The target is a RelE/ParE family toxin from a Butyrivibrio type II toxin-antitoxin system: MDNYQIVMTPRARFELEEAFVAILELSASLDIAENYIDSIKNAVDQLSAFPKRGRIRERGEFAGKGYREIYIKEYTVIYRINEQALQIQIVAIKPSSIK

The starting binder is an antibody Fv: VH: QVQLVQSGAEVKKPGASVKVSCKASGYSLLPAEIHWVRQAPGQGLEWMGYIPFGSSWTEYNQKFKDRVTMTRDTSTSTVYMELSSLRSEDTAVYYCARELLLFDYKIYWGQGTLVTVSS VL: DVVMTQSPLSLPVTLGQPASISCRSSQSLLDSDGNTWLHWFQQRPGQSPRRLIYKASNRDSGVPDRFSGSGSGTDFTLKISRVEAEDVGVYYCSQDLNMPITFGGGTKVEIK

Here is the predicted structure of the unmutated complex.
Amino acid sequence: MDNYQIVMTPRARFELEEAFVAILELSASLDIAENYIDSIKNAVDQLSAFPKRGRIRERGEFAGKGYREIYIKEYTVIYRINEQALQIQIVAIKPSSIK
Amino acid sequence: QVQLVQSGAEVKKPGASVKVSCKASGYSLLPAEIHWVRQAPGQGLEWMGYIPFGSSWTEYNQKFKDRVTMTRDTSTSTVYMELSSLRSEDTAVYYCARELLLFDYKIYWGQGTLVTVSS
Amino acid sequence: DVVMTQSPLSLPVTLGQPASISCRSSQSLLDSDGNTWLHWFQQRPGQSPRRLIYKASNRDSGVPDRFSGSGSGTDFTLKISRVEAEDVGVYYCSQDLNMPITFGGGTKVEIK
Repeated sequence: MDNYQIVMTPRARFELEEAFVAILELSASLDIAENYIDSIKNAVDQLSAFPKRGRIRERGEFAGKGYREIYIKEYTVIYRINEQALQIQIVAIKPSSIK
Repeated sequence: QVQLVQSGAEVKKPGASVKVSCKASGYSLLPAEIHWVRQAPGQGLEWMGYIPFGSSWTEYNQKFKDRVTMTRDTSTSTVYMELSSLRSEDTAVYYCARELLLFDYKIYWGQGTLVTVSS
Repeated sequence: DVVMTQSPLSLPVTLGQPASISCRSSQSLLDSDGNTWLHWFQQRPGQSPRRLIYKASNRDSGVPDRFSGSGSGTDFTLKISRVEAEDVGVYYCSQDLNMPITFGGGTKVEIK
């Protein structure tokens, strides 16, 4: 079975909290903020079966070190694949306007 | 002031399930991570998993992944941990812990819930 | 899983004496941002755990300055400069850089 386990670094956990709070402040709606975060989760979950879906990150933080990125809504999820452990490590979740 | 109040002690037979609740007072559980940690009698601490705030996104220790479910009820500020197919080795005090990564870098613990599994 | 090994398992000390607890991880706990994801917890008899030190050397709020943490990479130390009666309990190191979160086996501190 080629399904990869999704795991989060401490930084990614912190940045997920930041994303939720930012959307909650902008929308003034818990439902909008929760649905937004669930959209990010759904895109990340697809990496379990399709680990190379994200393109190689070539600019900004983590560039040039084999990290990959996916875009979802206004956020960029940065990750790397640990082939030996069958894990996808989410290392950052940043607004897409930030390099 | 944040308090985490857990449900009371339970006695279970092997093969049963237990559902432990963890209710926050003073503040909503959003946005916060809730971790579950257990401690067998006379033993150390063992992390079971967490439910991150703001979604149904959960991560479980693989040791428990087929037997544990963590859920959140935002309307009651309550998080639940359910452990199924209980064995005598699951006898432990189960703690919830609320971790606030963004707001104040603090961690708050519930009082613990003793679950005893005996035949 | 990252294995956390503590020593000693039991640490009887004289009141007012210093105490030192060692923790070793099976993998480096240093991340790419320079943070070290090693934490220390105290559990007094009959109580829930309490965090003392986060990220190797930072005291949590309300923790007395007689507690200090040090170390890097895989080797870490918790020190109590002058043990007081309220310091009796079990101390655990923990890492959360790599899931699953794992704890050391604990060090029981007692007044002799």

The site is a helical face running from P10 to V21 and from E34 to V44, with a neighbouring strand that includes V7 and M8. Binder residues carry H: for heavy chain or L: for light chain, target residues have no prefix, and each chain is numbered sequentially. All structures and binding outcomes here come from computation, not experiment. Each round mutates the template, the best design so far.

What does H:E99F do, replacing a CDR-H3 glutamate that forms a salt bridge with R13? The variant ranks worse. The phenylalanine only grazes R13, and its neutral ring probably cannot make up for the lost charge pairing.

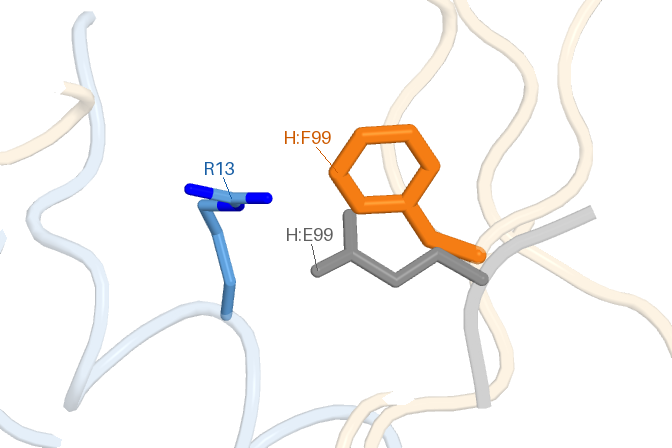
H:E99F beside target R13, with the old side chain gray, the new one orange and the target blue, as in all close-ups. Only one of the repeated predictions is pictured each time, with dashes for its possible hydrogen bonds; only those that persist from model to model count as bonds in the text.

How do H:Y105F and L:N98K fare, where the old residues lightly touch F14 and Q89, respectively? Predicted binding is reduced. H:F105 packs against F14, but L:K98 finds no steady partner and H:L101 stops packing on E17. Either mutation could be responsible.

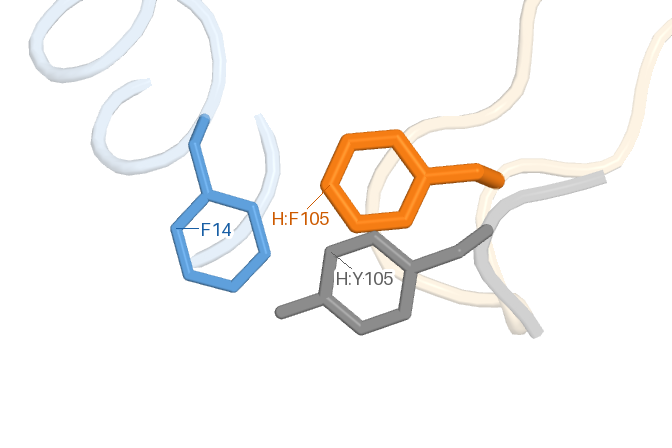
H:Y105F with target F14.

What about L:N98D alone, at the CDR-L3 asparagine that brushes Q89? This ranks worse. The aspartate makes no lasting target contact, which suggests that the neutral amide suits this spot better than a charge.

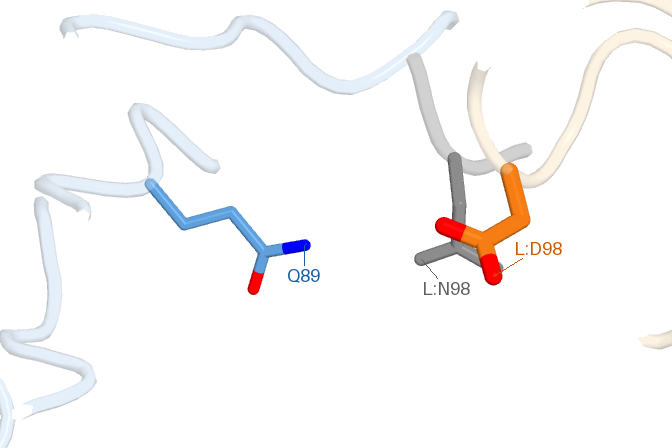
L:N98D with target Q89.

What follows from H:Y50G, which removes a CDR-H2 tyrosine in slight contact with M8 and R13? Predicted binding is sharply reduced, and the complex cannot be modelled with confidence. Such faint contacts do not explain the loss. The ring may support neighbouring binder residues, or glycine may make the backbone too flexible.

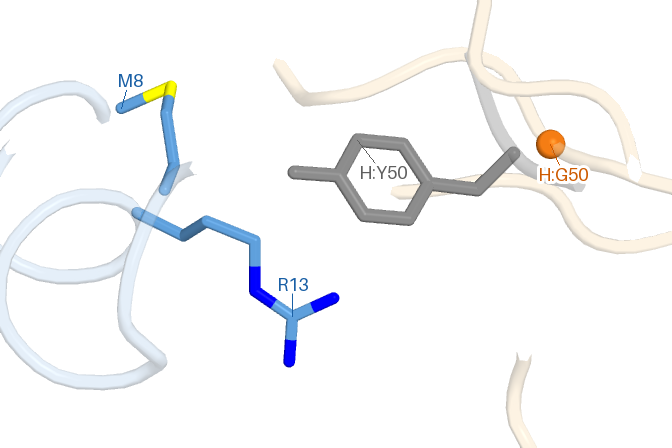
H:Y50G with target M8 and R13.

What if H:Y50W enlarges that ring while L:L97I replaces a leucine resting on P10? The pair ranks far worse, again without a reliable pose. Position H:50 may need a close fit to tyrosine, though the altered branching at L:97 could also be the cause.

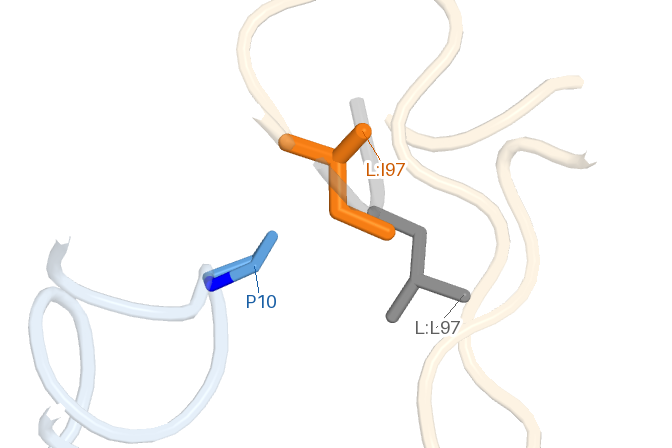
L:L97I with target P10.

How does CDR-H2 respond to H:F53D and H:E59R, where the phenylalanine packs on F20 and the glutamate hydrogen-bonds to the M8 backbone? The design ranks far worse, and its placement is uncertain. One mutation puts a charge in place of a hydrophobic contact, and the other swaps a hydrogen-bond acceptor for a donor. Either could plausibly unsettle the interface.

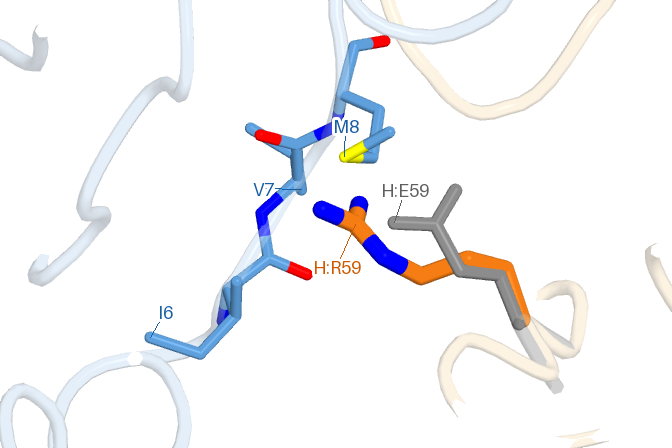
H:E59R laid onto the template's pose, with target I6, V7 and M8.

What comes of H:L100T, at a leucine that skims E17, together with L:D33N, at an aspartate salt-bridged to R11 and close to the like-charged E61? Predicted binding is reduced. H:T100 hydrogen-bonds to E17 and L:N33 to R11, while CDR-H2 adds hydrogen bonds to K41 and D45. These gains may not repay the loss of the R11 salt bridge and of H:L101 packing on R13.

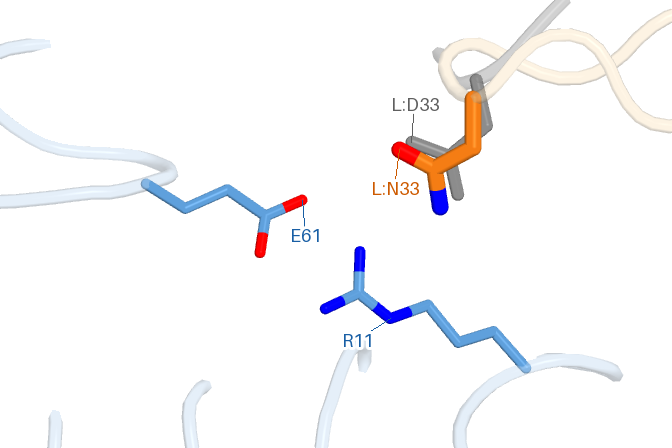
L:D33N with target R11 and E61.

What happens with H:P31I and H:L102D? The proline lies against F20 and V21, while the leucine packs on F14, E17, E18 and V21 and hydrogen-bonds to E17 through its backbone. The variant ranks far worse, with no dependable model of the complex. An aspartate beside E17 and E18 would likely be repelled, and losing the proline may also loosen CDR-H1.

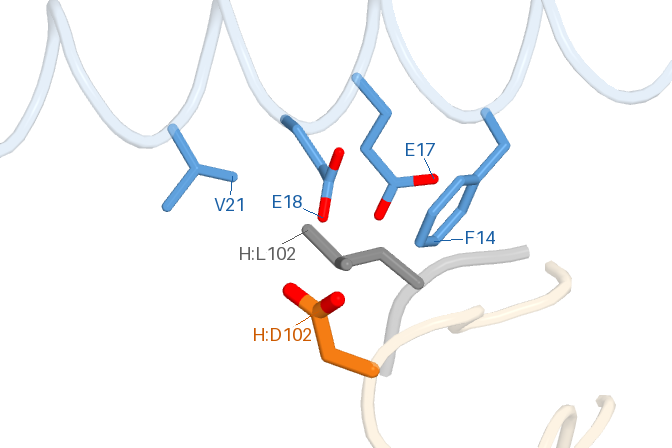
H:L102D with target F14, E17, E18 and V21.

How do H:S55M and L:D33E compare, replacing a serine against I37 and the aspartate paired with R11? Predicted binding is improved, and this design becomes the template. L:E33 keeps the salt bridge and also packs on R11, although E61 remains close. H:M55 only grazes D38. The glutamate's extra reach is a plausible reason, but neither mutation is tested alone.

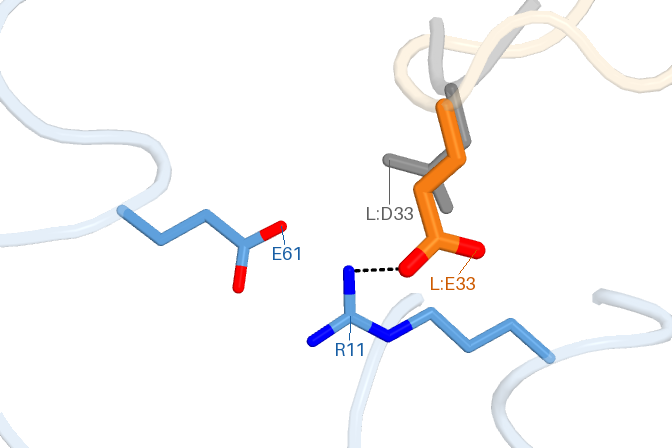
L:D33E with target R11 and E61.

What does H:F53R do on its own to the position that packs on F20? It ranks worse. The arginine lies against E17 and V21, and the binder shifts, losing the salt bridges from H:E33 and H:E99 to R13 and the packing of H:W57 on M8. The new contacts seem a poor trade for those around R13.

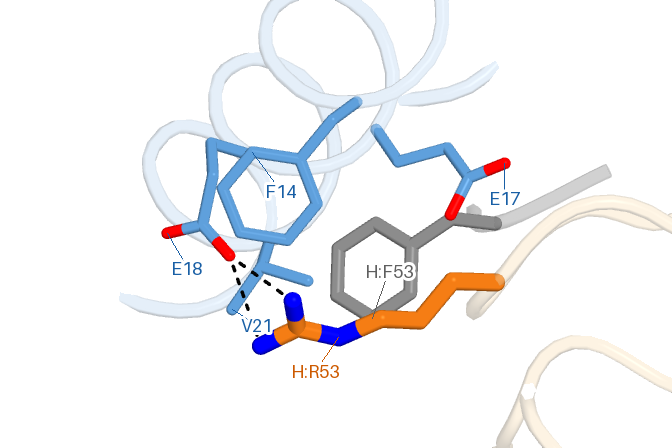
H:F53R with target F14, E17, E18 and V21, the old binder laid onto the new pose.

What about H:P52F, at a CDR-H2 proline with no steady target contact? The design ranks far better and takes over as the template. The new ring packs on R13, L16 and E17, while H:E33 gains packing on R13 and H:W57 on I37. Phenylalanine probably fills unused space, covering L16 and the nonpolar stems of the charged residues.

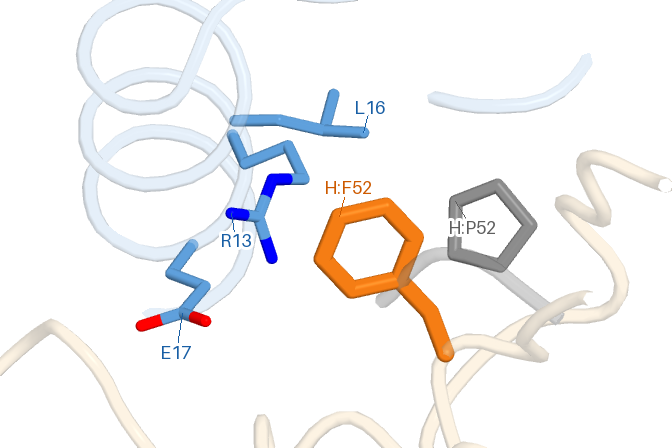
H:P52F with target R13, L16 and E17.

How does CDR-H3 take H:L101M and H:L102A? The first leucine packs on R13, F14 and E17, the second on F14, E17, E18 and V21, and both make backbone hydrogen bonds to E17. Predicted binding is improved, so both mutations enter the template.

H:M101 reaches P10 as well, H:A102 packs only on F14, and the backbone bonds survive. Nearby, H:F103 gains packing on E18, and in CDR-H1, H:L30 meets the target's L30. A flexible side chain next to a small one may let the loop settle more closely, though their contributions cannot be separated.

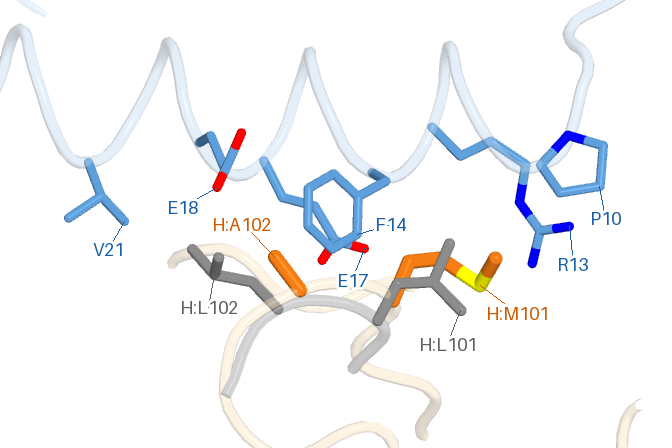
H:L101M and H:L102A with target P10, R13, F14, E17, E18 and V21.

What is the effect of H:L30R and H:L100S, where the leucines pack on target L30 and brush E17, respectively? The pair ranks worse. H:R30 still lies against L30 and H:S100 hydrogen-bonds to E17, but H:F52 loses its packing on R13 and H:F103 on E18. As with threonine earlier, a hydrogen bond from H:100 brings no net gain, although a second mutation clouds both cases.

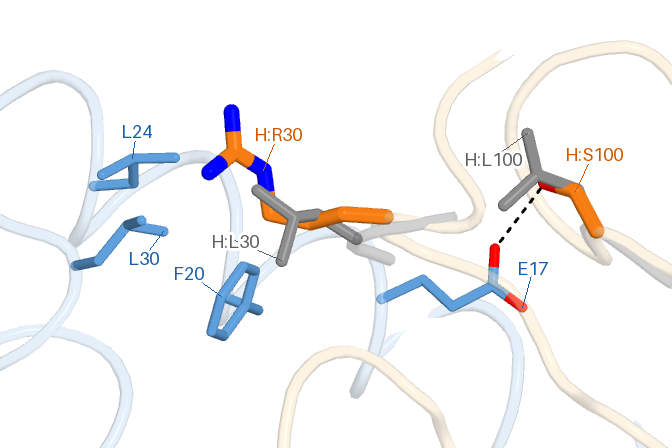
H:L30R and H:L100S with target E17, F20, L24 and L30.

What does H:F52L do, replacing the ring that now contacts M8, R13, L16 and E17? Predicted binding is greatly reduced. Leucine keeps only L16, and R13 loses both a hydrogen bond from H:H35 and its salt bridge with H:E99. The ring appears to help hold R13 among its partners, a job that hydrophobicity alone does not do.

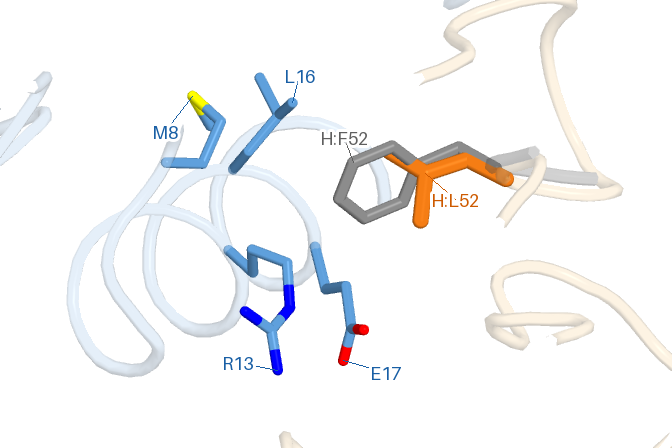
H:F52L with target M8, R13, L16 and E17.

Where do H:E59N and H:F103I lead? The glutamate packs on V7 and bonds to the M8 backbone, while the phenylalanine covers E17, E18 and V21. The variant ranks worse. H:N59 merely skims I6, V7 and M8, and H:I103 only grazes V21. Both replacements seem too short to keep the old contacts.

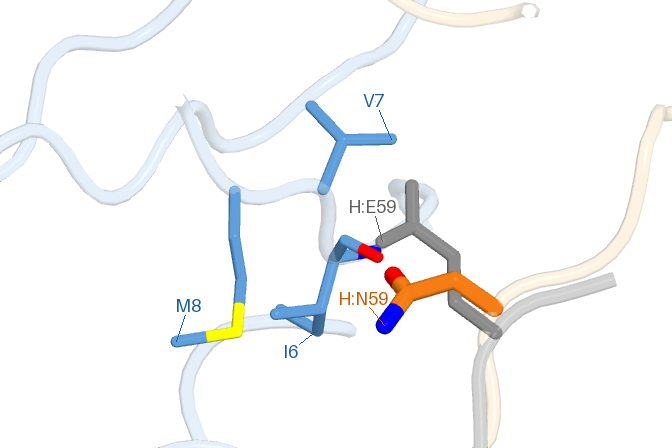
H:E59N with target I6, V7 and M8.

How about H:F52A, removing the ring from M8, R13, L16 and E17, with L:N98F, at an asparagine now hydrogen-bonded to Q89? Predicted binding is reduced. H:A52 has no steady contact and L:F98 only brushes Q89, so both losses probably count. The contacts do not explain why this pair suffers less than H:F52L alone.

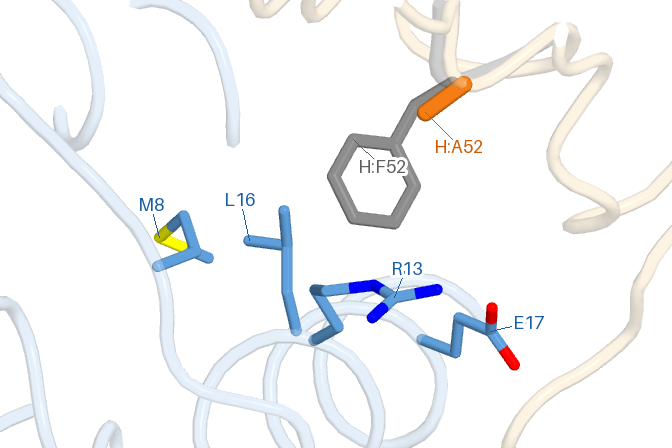
H:F52A with target M8, R13, L16 and E17.

The best design overall carries H:P52F, H:S55M, H:L101M, H:L102A and L:D33E. It ranks far better than the start, and its interface is predicted with confidence. Its sequence is: VH: QVQLVQSGAEVKKPGASVKVSCKASGYSLLPAEIHWVRQAPGQGLEWMGYIFFGMSWTEYNQKFKDRVTMTRDTSTSTVYMELSSLRSEDTAVYYCARELMAFDYKIYWGQGTLVTVSS VL: DVVMTQSPLSLPVTLGQPASISCRSSQSLLDSEGNTWLHWFQQRPGQSPRRLIYKASNRDSGVPDRFSGSGSGTDFTLKISRVEAEDVGVYYCSQDLNMPITFGGGTKVEIK

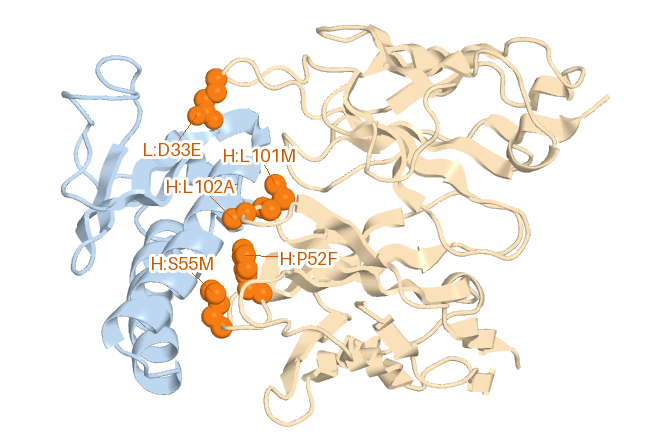
The final complex, with the target pale blue, the binder pale orange and the side chains that differ from the start as orange spheres.

For this target, the predictions favor a binder that surrounds R13, with acids at H:33, H:99 and L:96, histidine at H:35, tyrosine at H:50 and, most clearly, phenylalanine at H:52. Beside these, large nonpolar side chains cover the helices: H:W57 lies on M8, L16, I37, I40, K41 and V44, and H:M55 ends up on L16, F20 and I37. In CDR-H3, they favor methionine at H:101 with alanine at H:102, both bonding to E17 through the backbone, followed by a ring at H:103. At the edges, they favor glutamate at L:33 for R11, glutamate at H:59 for the M8 backbone and asparagine at L:98 for Q89.

The models argue against removing an acid that pairs with R13, shrinking H:52, stripping the side chain from H:50, or putting a charge at H:53 or L:98. Less certainly, because these changes come only in pairs, they discourage an acid at H:102 near E17 and E18, and trading packing or a salt bridge for extra hydrogen bonds.